The target is dihydroneopterin aldolase from a Pelagibacteraceae bacterium.

Target sequence: MKFFIEIEELKVDTIIGVFEEERLKPQTILISIKCQLDIDHNQDLDNIENVTSYSDIKNEIIKFVSASQYKTLEKLITDLKKQLDDKFPIQIEKLEINKIEIAKKYNAKKVSVSI

Starting nanobody, numbered sequentially along the chain: QVQLQESGGGLVQAGGSLRLSCAASGHTSGVHITGWFRQAPGKEREFVGAIKWINGRTSYADSVKDRFTISRDNAKNTVYLEMNNLKPEDTAVYYCAATNIPRISGLTEGDFAYWGQGTQVTVSS

This is the structural model for those sequences.
Amino acid sequence: MKFFIEIEELKVDTIIGVFEEERLKPQTILISIKCQLDIDHNQDLDNIENVTSYSDIKNEIIKFVSASQYKTLEKLITDLKKQLDDKFPIQIEKLEINKIEIAKKYNAKKVSVSI
Amino acid sequence: QVQLQESGGGLVQAGGSLRLSCAASGHTSGVHITGWFRQAPGKEREFVGAIKWINGRTSYADSVKDRFTISRDNAKNTVYLEMNNLKPEDTAVYYCAATNIPRISGLTEGDFAYWGQGTQVTVSS
Repeated sequence: MKFFIEIEELKVDTIIGVFEEERLKPQTILISIKCQLDIDHNQDLDNIENVTSYSDIKNEIIKFVSASQYKTLEKLITDLKKQLDDKFPIQIEKLEINKIEIAKKYNAKKVSVSI
Repeated sequence: QVQLQESGGGLVQAGGSLRLSCAASGHTSGVHITGWFRQAPGKEREFVGAIKWINGRTSYADSVKDRFTISRDNAKNTVYLEMNNLKPEDTAVYYCAATNIPRISGLTEGDFAYWGQGTQVTVSS
């Protein structure tokens, strides 16, 4: 049996982008992830110490992204994926970063990078 | 219980290559990472490298980075250590080990619960 965690549109504030105003202030971006868990089926799954929690993944995303100052979404998402793959027993199925302010500037519903 | 069996050790000349295998059998669910360690005569057992089963992430000791490659074949429950450009200081008993700790970085000997019996690698000058 395979389990998946999905976190949709997690809000994180970070410095992201190449424009001068973007370098001066954090902006809110939305991060979505779907990943498969590597679960030990011999352990009591009702014991939270035996499973990777949604909170562990969420907290790592927030910690990594909020401390970062990337210029491009492509580099941010690449390094974020590496960080999560290194720390957790997961296989990432989808990772997406939605840049809210540029979508407004383009009069578009969404501007995002995904892998 | 998971059982680990190393194979592929032997004698090789300096500059040569050797591939070790670590076959896992028994109850392997919950094992997240397979690592390689080595112990030279009179020395402490030291970390060589590790691979995470689910996503293939690897970590290596600095002394073997660029020369050693760890790979996996999940269908065979087998991890490989490919050793290239071997040096006399690589002479050691090589052990594979397994852990349920999910992080690939910062692993130490004490993090691993299951161990193979080891295989001798001897590099002649």

All structures, and all judgments of whether an edit helps or harms binding, are computed rather than measured.

## Round 1: I54→N, N55→V, I104→N

In the binder's CDR2, I54 rests against target L37, D38 and P89 to Q91, while N55 hydrogen-bonds to the target backbone at D85 and I90. In CDR3, I104 shares a backbone hydrogen bond with target D86. The predicted effect of replacing all three is unfavorable. No reliable binding mode emerges, plausibly because asparagine offers less nonpolar surface and valine's side chain cannot hydrogen-bond. The parent sequence, meaning the best design so far, stays unchanged.

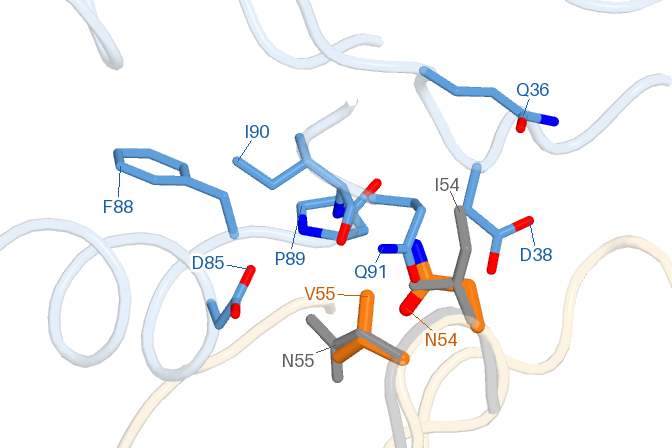
I54→N and N55→V overlaid on the parent pose near target D85 and P89, with old side chains gray, new ones orange and target residues blue. Each close-up shows one of several predicted models, with close polar atoms joined by dashes; the description keeps to bonds found in a majority of the models.

## Round 2: I54→R, R57→D

Binder I54 lies against target P89, and binder R57 touches target K82 and D85 and forms a salt bridge with D86. There is reason to expect weaker binding from these edits. The new contacts are uncertain, but aspartate probably meets repulsion from the target's acidic pair, and arginine may suit the partly nonpolar patch poorly.

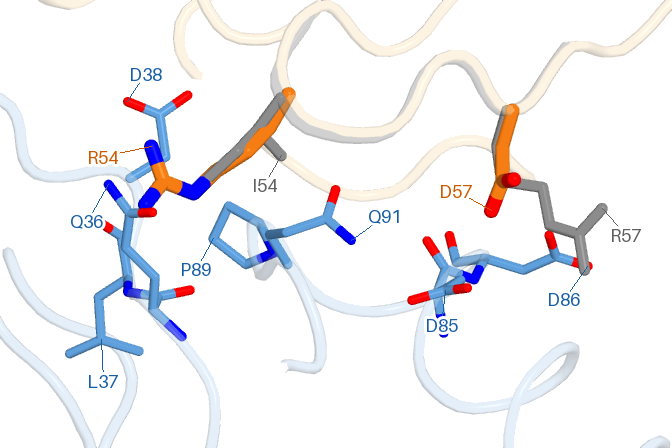
I54→R and R57→D overlaid on the parent pose near target D85, D86 and P89.

## Round 3: I104→L, A113→V

Binder I104 leans on target D86, whereas binder A113 has no lasting contact. The variant shows reduced binding in the prediction. It cannot be placed reliably, and the original contacts do not explain why such mild edits cost anything.

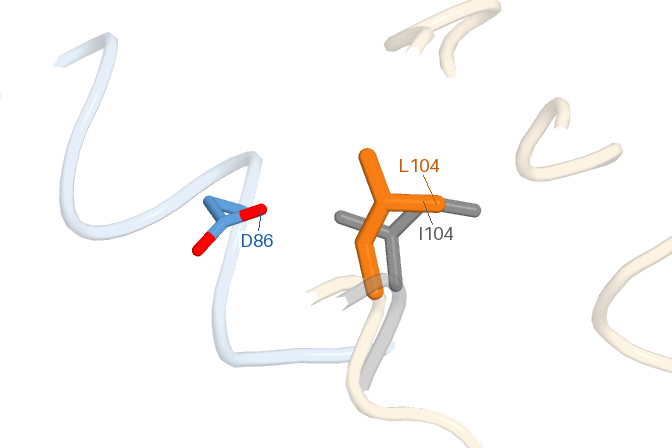
I104→L beside target D86.

## Round 4: I54→L, P102→A

Binder I54 and P102 both pack against target P89. The computed verdict is that editing them together weakens binding. The geometry is unresolved. Leucine branches farther from the backbone than isoleucine and may fit less well, though the edits cannot be separated here.

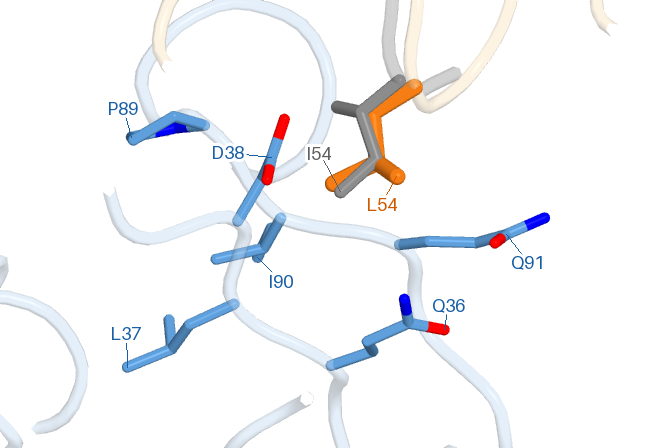
I54→L near target L37, D38 and P89.

## Round 5: G30→L, K52→R

Binder G30 grazes target D40, and binder K52 hydrogen-bonds to the target backbone at D85, D86 and F88. This variant is predicted to lose affinity. No dependable complex emerges. Lysine's compact ammonium group may suit these carbonyls at the end of a helix better than arginine's flat guanidinium, and leucine may crowd CDR1.

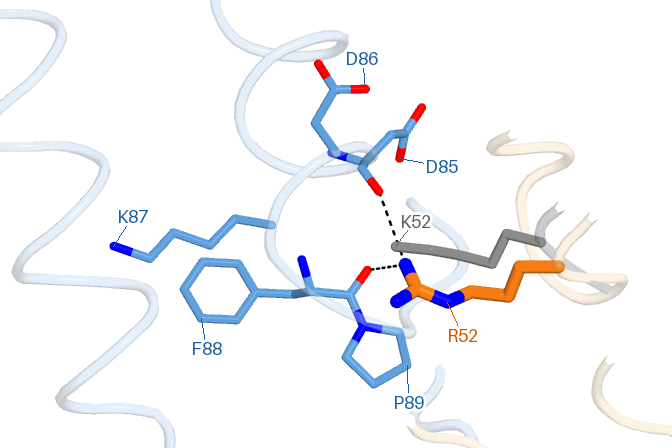
K52→R near target D85, D86 and F88.

## Round 6: G30→S, I101→V, I104→L

Binder G30 brushes target D40, binder I101 has no steady partner, and binder I104 holds target D86. The modelled effect on binding is unfavorable, and the new contacts are unclear. I104→L recurs from round 3, which casts suspicion on it without establishing a cause.

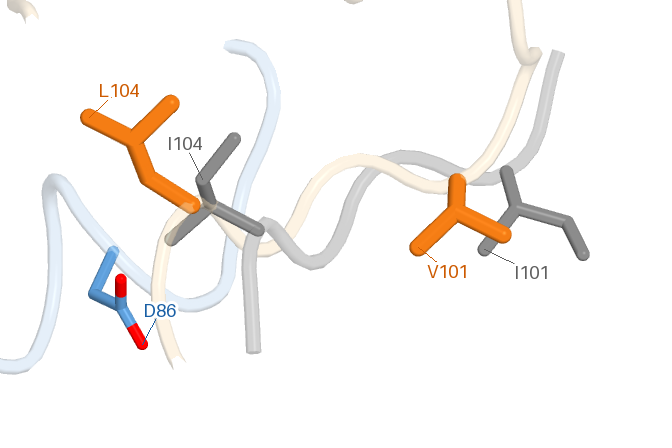
I104→L and I101→V with target D86.

## Round 7: R57→Y, P102→L

Binder R57 pairs with target D86, and binder P102 meets target P89. These edits can be expected to make binding weaker. The variant's placement is doubtful. Tyrosine gives up the salt bridge with nothing evident to compensate, and either new side chain may be an awkward shape for its site.

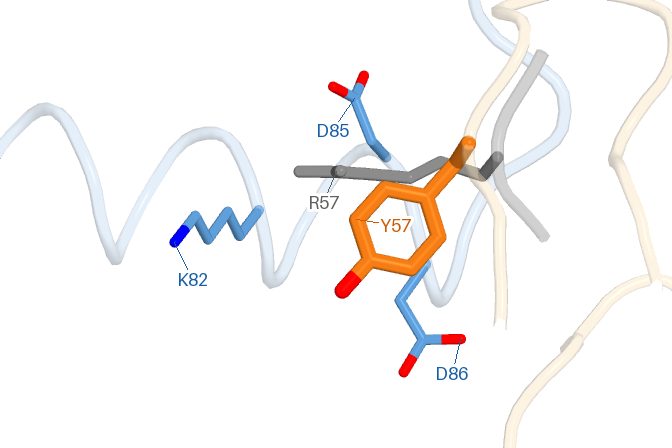
R57→Y near target K82, D85 and D86.

## Round 8: R57→S, S105→R

Binder R57 supplies the salt bridge to target D86, while binder S105 makes no regular contact. The variant shows improved predicted binding and becomes the parent sequence.

Binder S57 now touches target D85 and hydrogen-bonds to D86. Binder R105 takes over the salt bridge, despite lying near the positive target K82. The likely advantage is that two loops now engage the same aspartate through polar side chains, although neither edit is tested alone.

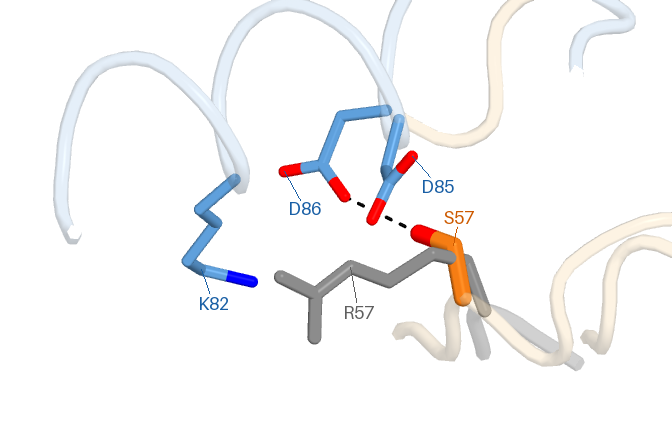
R57→S near target K82, D85 and D86.

## Round 9: G30→P, H32→R, I54→V

Binder G30 skims target D40, binder H32 hydrogen-bonds to target D38, and both H32 and I54 rest on target P89. The prediction is that these edits greatly weaken binding. With the pose unsettled, possible causes include proline distorting CDR1, arginine overshooting histidine's site and valine leaving a gap.

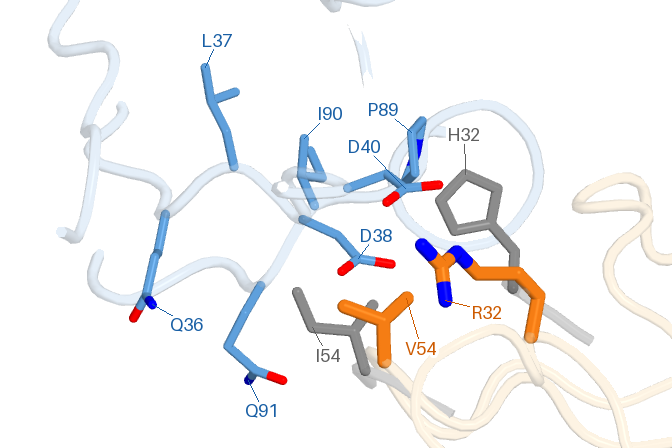
I54→V and H32→R near target D38, D40 and P89.

## Round 10: K52→N, N55→Y, S57→W

Binder K52 and N55 hydrogen-bond to the target backbone between D85 and I90, and binder S57 bonds to target D86. The variant is expected to lose much of its affinity. It has no convincing placement. Asparagine probably falls short of lysine's reach, and bulky rings are unlikely to reproduce the bonds of small polar groups.

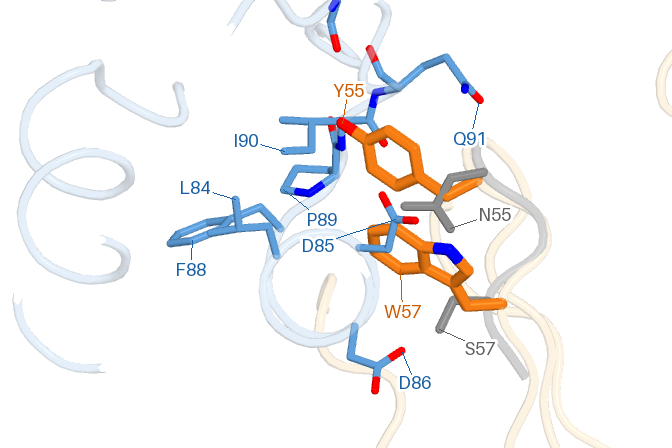
N55→Y and S57→W overlaid on the parent pose near target D85, D86 and I90.

## Round 11: H27→N, P102→A

Binder H27 touches and hydrogen-bonds to target N42, and binder P102 sits against target P89. The computed effect on binding is favorable, and both edits enter the parent sequence.

Binder A102 keeps proline's contact, while N27 only grazes target N42. These contacts do not explain the gain, though removing proline might let CDR3 settle more comfortably. The result also points to I54→L as the likelier liability in round 4.

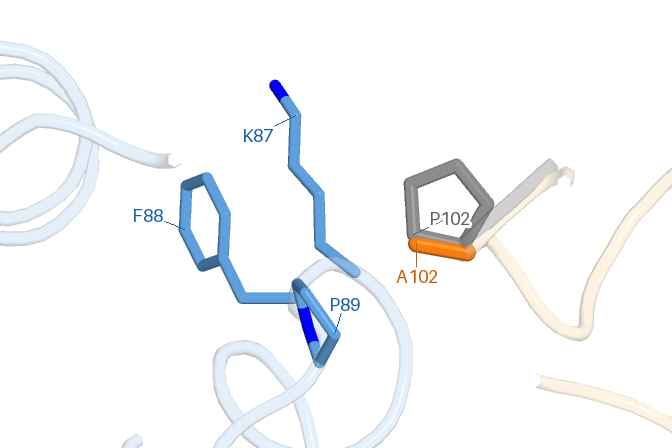
P102→A near target K87, F88 and P89.

## Round 12: W53→G, N100→H, R103→D

Binder W53 and N100 have no stable target contacts, and binder R103 lightly touches target D86 and K87. There is reason to expect far stronger binding, and all three edits are carried forward.

Binder D103 now packs against target K87, binder H100 brushes target D40, and binder G53 has no steady partner. Binder R105 loses its salt bridge and lies near the like charge of target K87. Swapping a positive side chain for a negative one beside that lysine plausibly relieves repulsion, but the other edits may contribute, for instance by reshaping the loops.

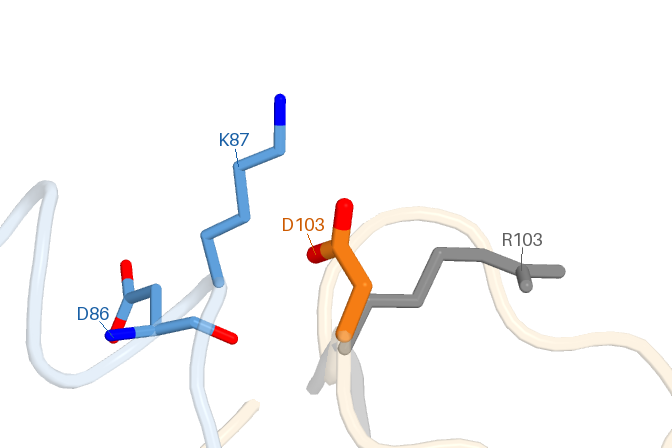
R103→D beside target D86 and K87.

## Round 13: I54→F, N55→R

Binder I54 covers target D38 and P89 to Q91, next to the bonds from binder N55 to the target backbone. The variant shows sharply reduced binding in the model. Its orientation is uncertain, and both replacements may be too large for a close-fitting loop tip.

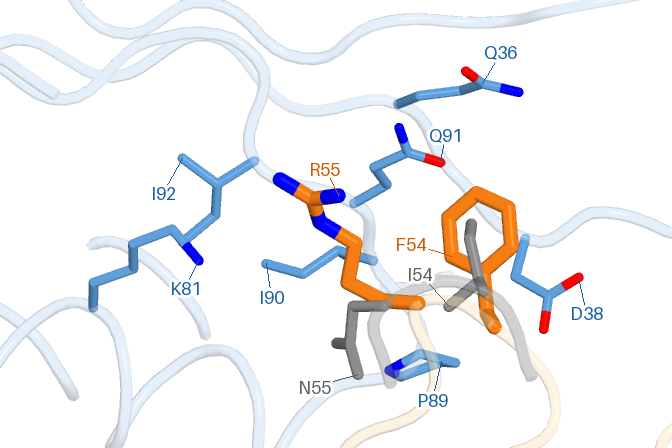
I54→F and N55→R near target D38, P89 and I90.

## Round 14: K52→W, I54→L, N55→Q

Binder K52 and N55 grip the target backbone while binder I54 packs alongside them. These edits are predicted to weaken binding severely. No trustworthy pose results. Tryptophan presumably cannot engage several carbonyls as lysine does, and glutamine's extra length may misplace the amide.

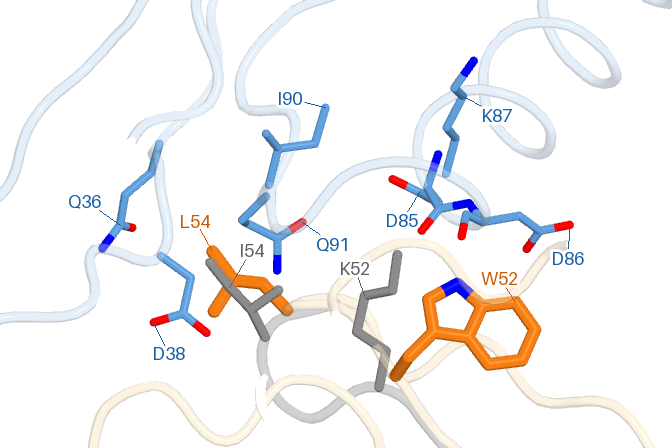
I54→L and K52→W overlaid on the parent pose near target D38, D85 and D86.

## Round 15: H32→S, K52→R

Binder H32 hydrogen-bonds to target D38 and packs against it and P89, while binder K52 bonds to the target backbone at the helix end. The variant is predicted to lose a great deal of affinity.

Binder R52 preserves those backbone bonds and adds contact with target P89, but binder S32 scarcely reaches histidine's partners. Elsewhere, binder S29 trades a hydrogen bond to the target H41 backbone for contact with D40, and binder R105 bonds to target Q83. The loosened CDR1 contacts seem the likeliest cause, although arginine at 52 also featured in round 5 and may share the cost.

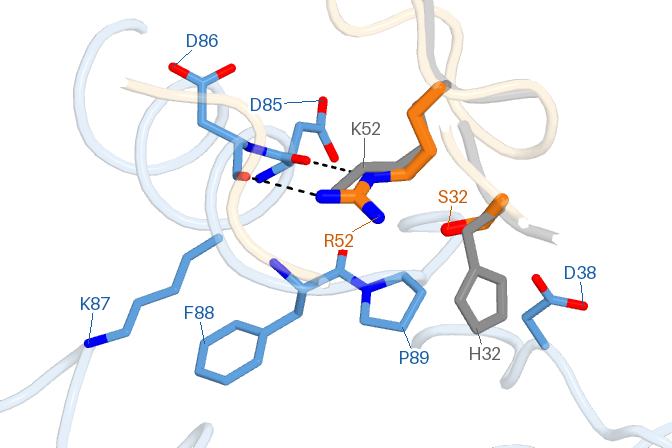
K52→R and H32→S near target D38, D86 and P89.

## Round 16: I54→D, D103→N

Binder I54 lies against target D38 and P89, and binder D103 against target K87. The predicted effect is strongly unfavorable. The new contacts cannot be assigned, but an acid at 54 probably repels target D38, while asparagine at 103 removes a complementary charge.

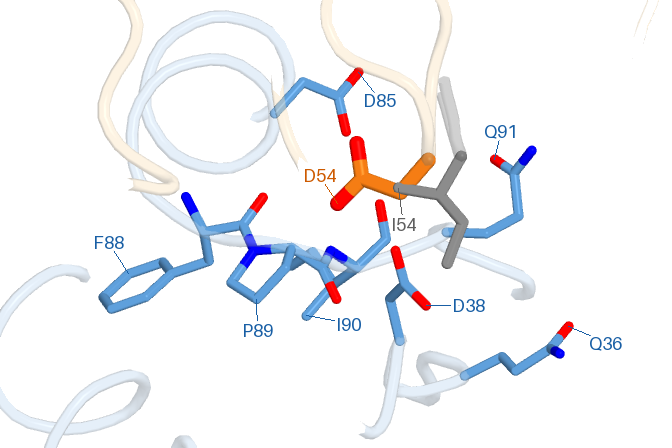
I54→D overlaid on the parent pose near target D38, P89 and Q91.

## Round 17: I104→L, R105→S

Binder I104 and R105 both press against target D86. Much weaker binding is expected from this pair of edits.

Binder L104 retains the packing and the backbone hydrogen bond, whereas S105 loses steady contact. A new salt bridge between binder D103 and target K87 does not compensate. Losing arginine is the more visible explanation, yet every variant containing I104→L has fared worse than its parent.

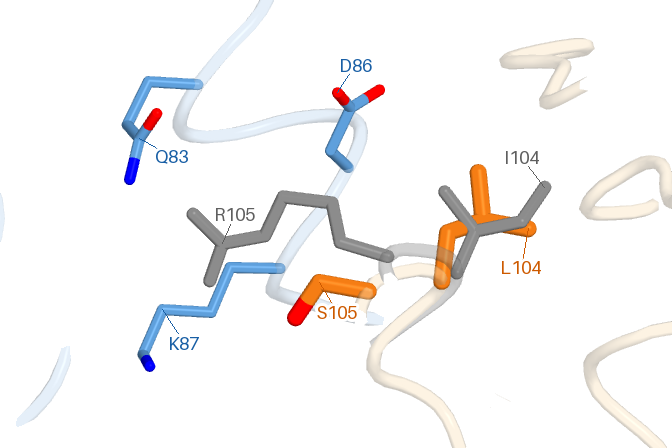
I104→L and R105→S near target Q83, D86 and K87.

## Round 18: V31→E, N55→I

Binder V31 just reaches target D38, and binder N55 bonds to the target backbone at D85 and I90. The variant shows greatly reduced computed binding. Its arrangement on the target is undetermined. Isoleucine cannot supply the amide's hydrogen bonds, and glutamate may be repelled by target D38.

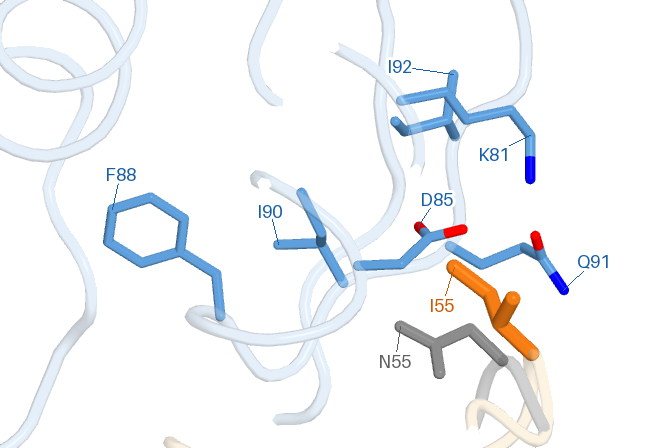
N55→I overlaid on the parent pose near target D85 and I90.

## What the target wants

The best design comes from round 12 and is predicted to bind far better than the start, with a confidently modelled interface. It carries H27→N, W53→G, R57→S, N100→H, P102→A, R103→D and S105→R.

Final sequence: QVQLQESGGGLVQAGGSLRLSCAASGNTSGVHITGWFRQAPGKEREFVGAIKGINGSTSYADSVKDRFTISRDNAKNTVYLEMNNLKPEDTAVYYCAATHIADIRGLTEGDFAYWGQGTQVTVSS

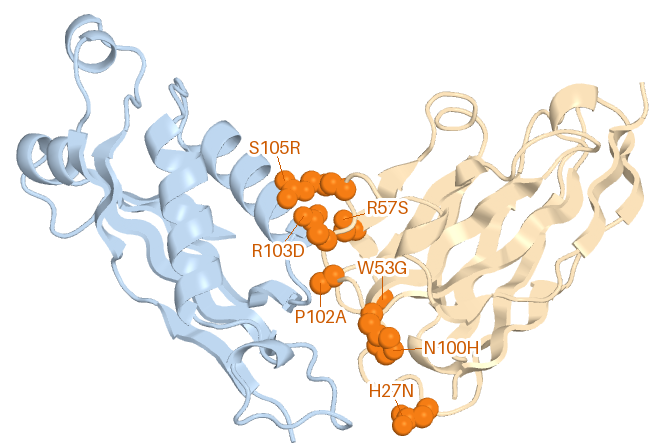
The final complex, with the target pale blue, the binder pale orange and side chains that differ from the start as orange spheres.

The predictions favor a binder that recognizes the exposed target backbone from D85 to I90, where a helix ends. Lysine at binder position 52 and asparagine at 55 supply the hydrogen bonds. Isoleucine at 54 and histidine at 32 cover target D38 and P89. At the edge, binder N27 bonds to target N42 in the final model, and binder S29 to the target H41 backbone.

Around target D86 and K87, the favored binder combination is a small polar residue at 57, an acid at 103, isoleucine at 104 and arginine at 105. Alanine suffices at 102, and 53 needs no aromatic ring.

The predictions discourage changing the size, branching or polarity of binder I54, replacing the hydrogen-bonding groups at 32, 52 or 55, putting aromatic bulk at 57, or bringing acids near target D38, D85 and D86. Because every round combines edits, these preferences for individual positions remain inferences.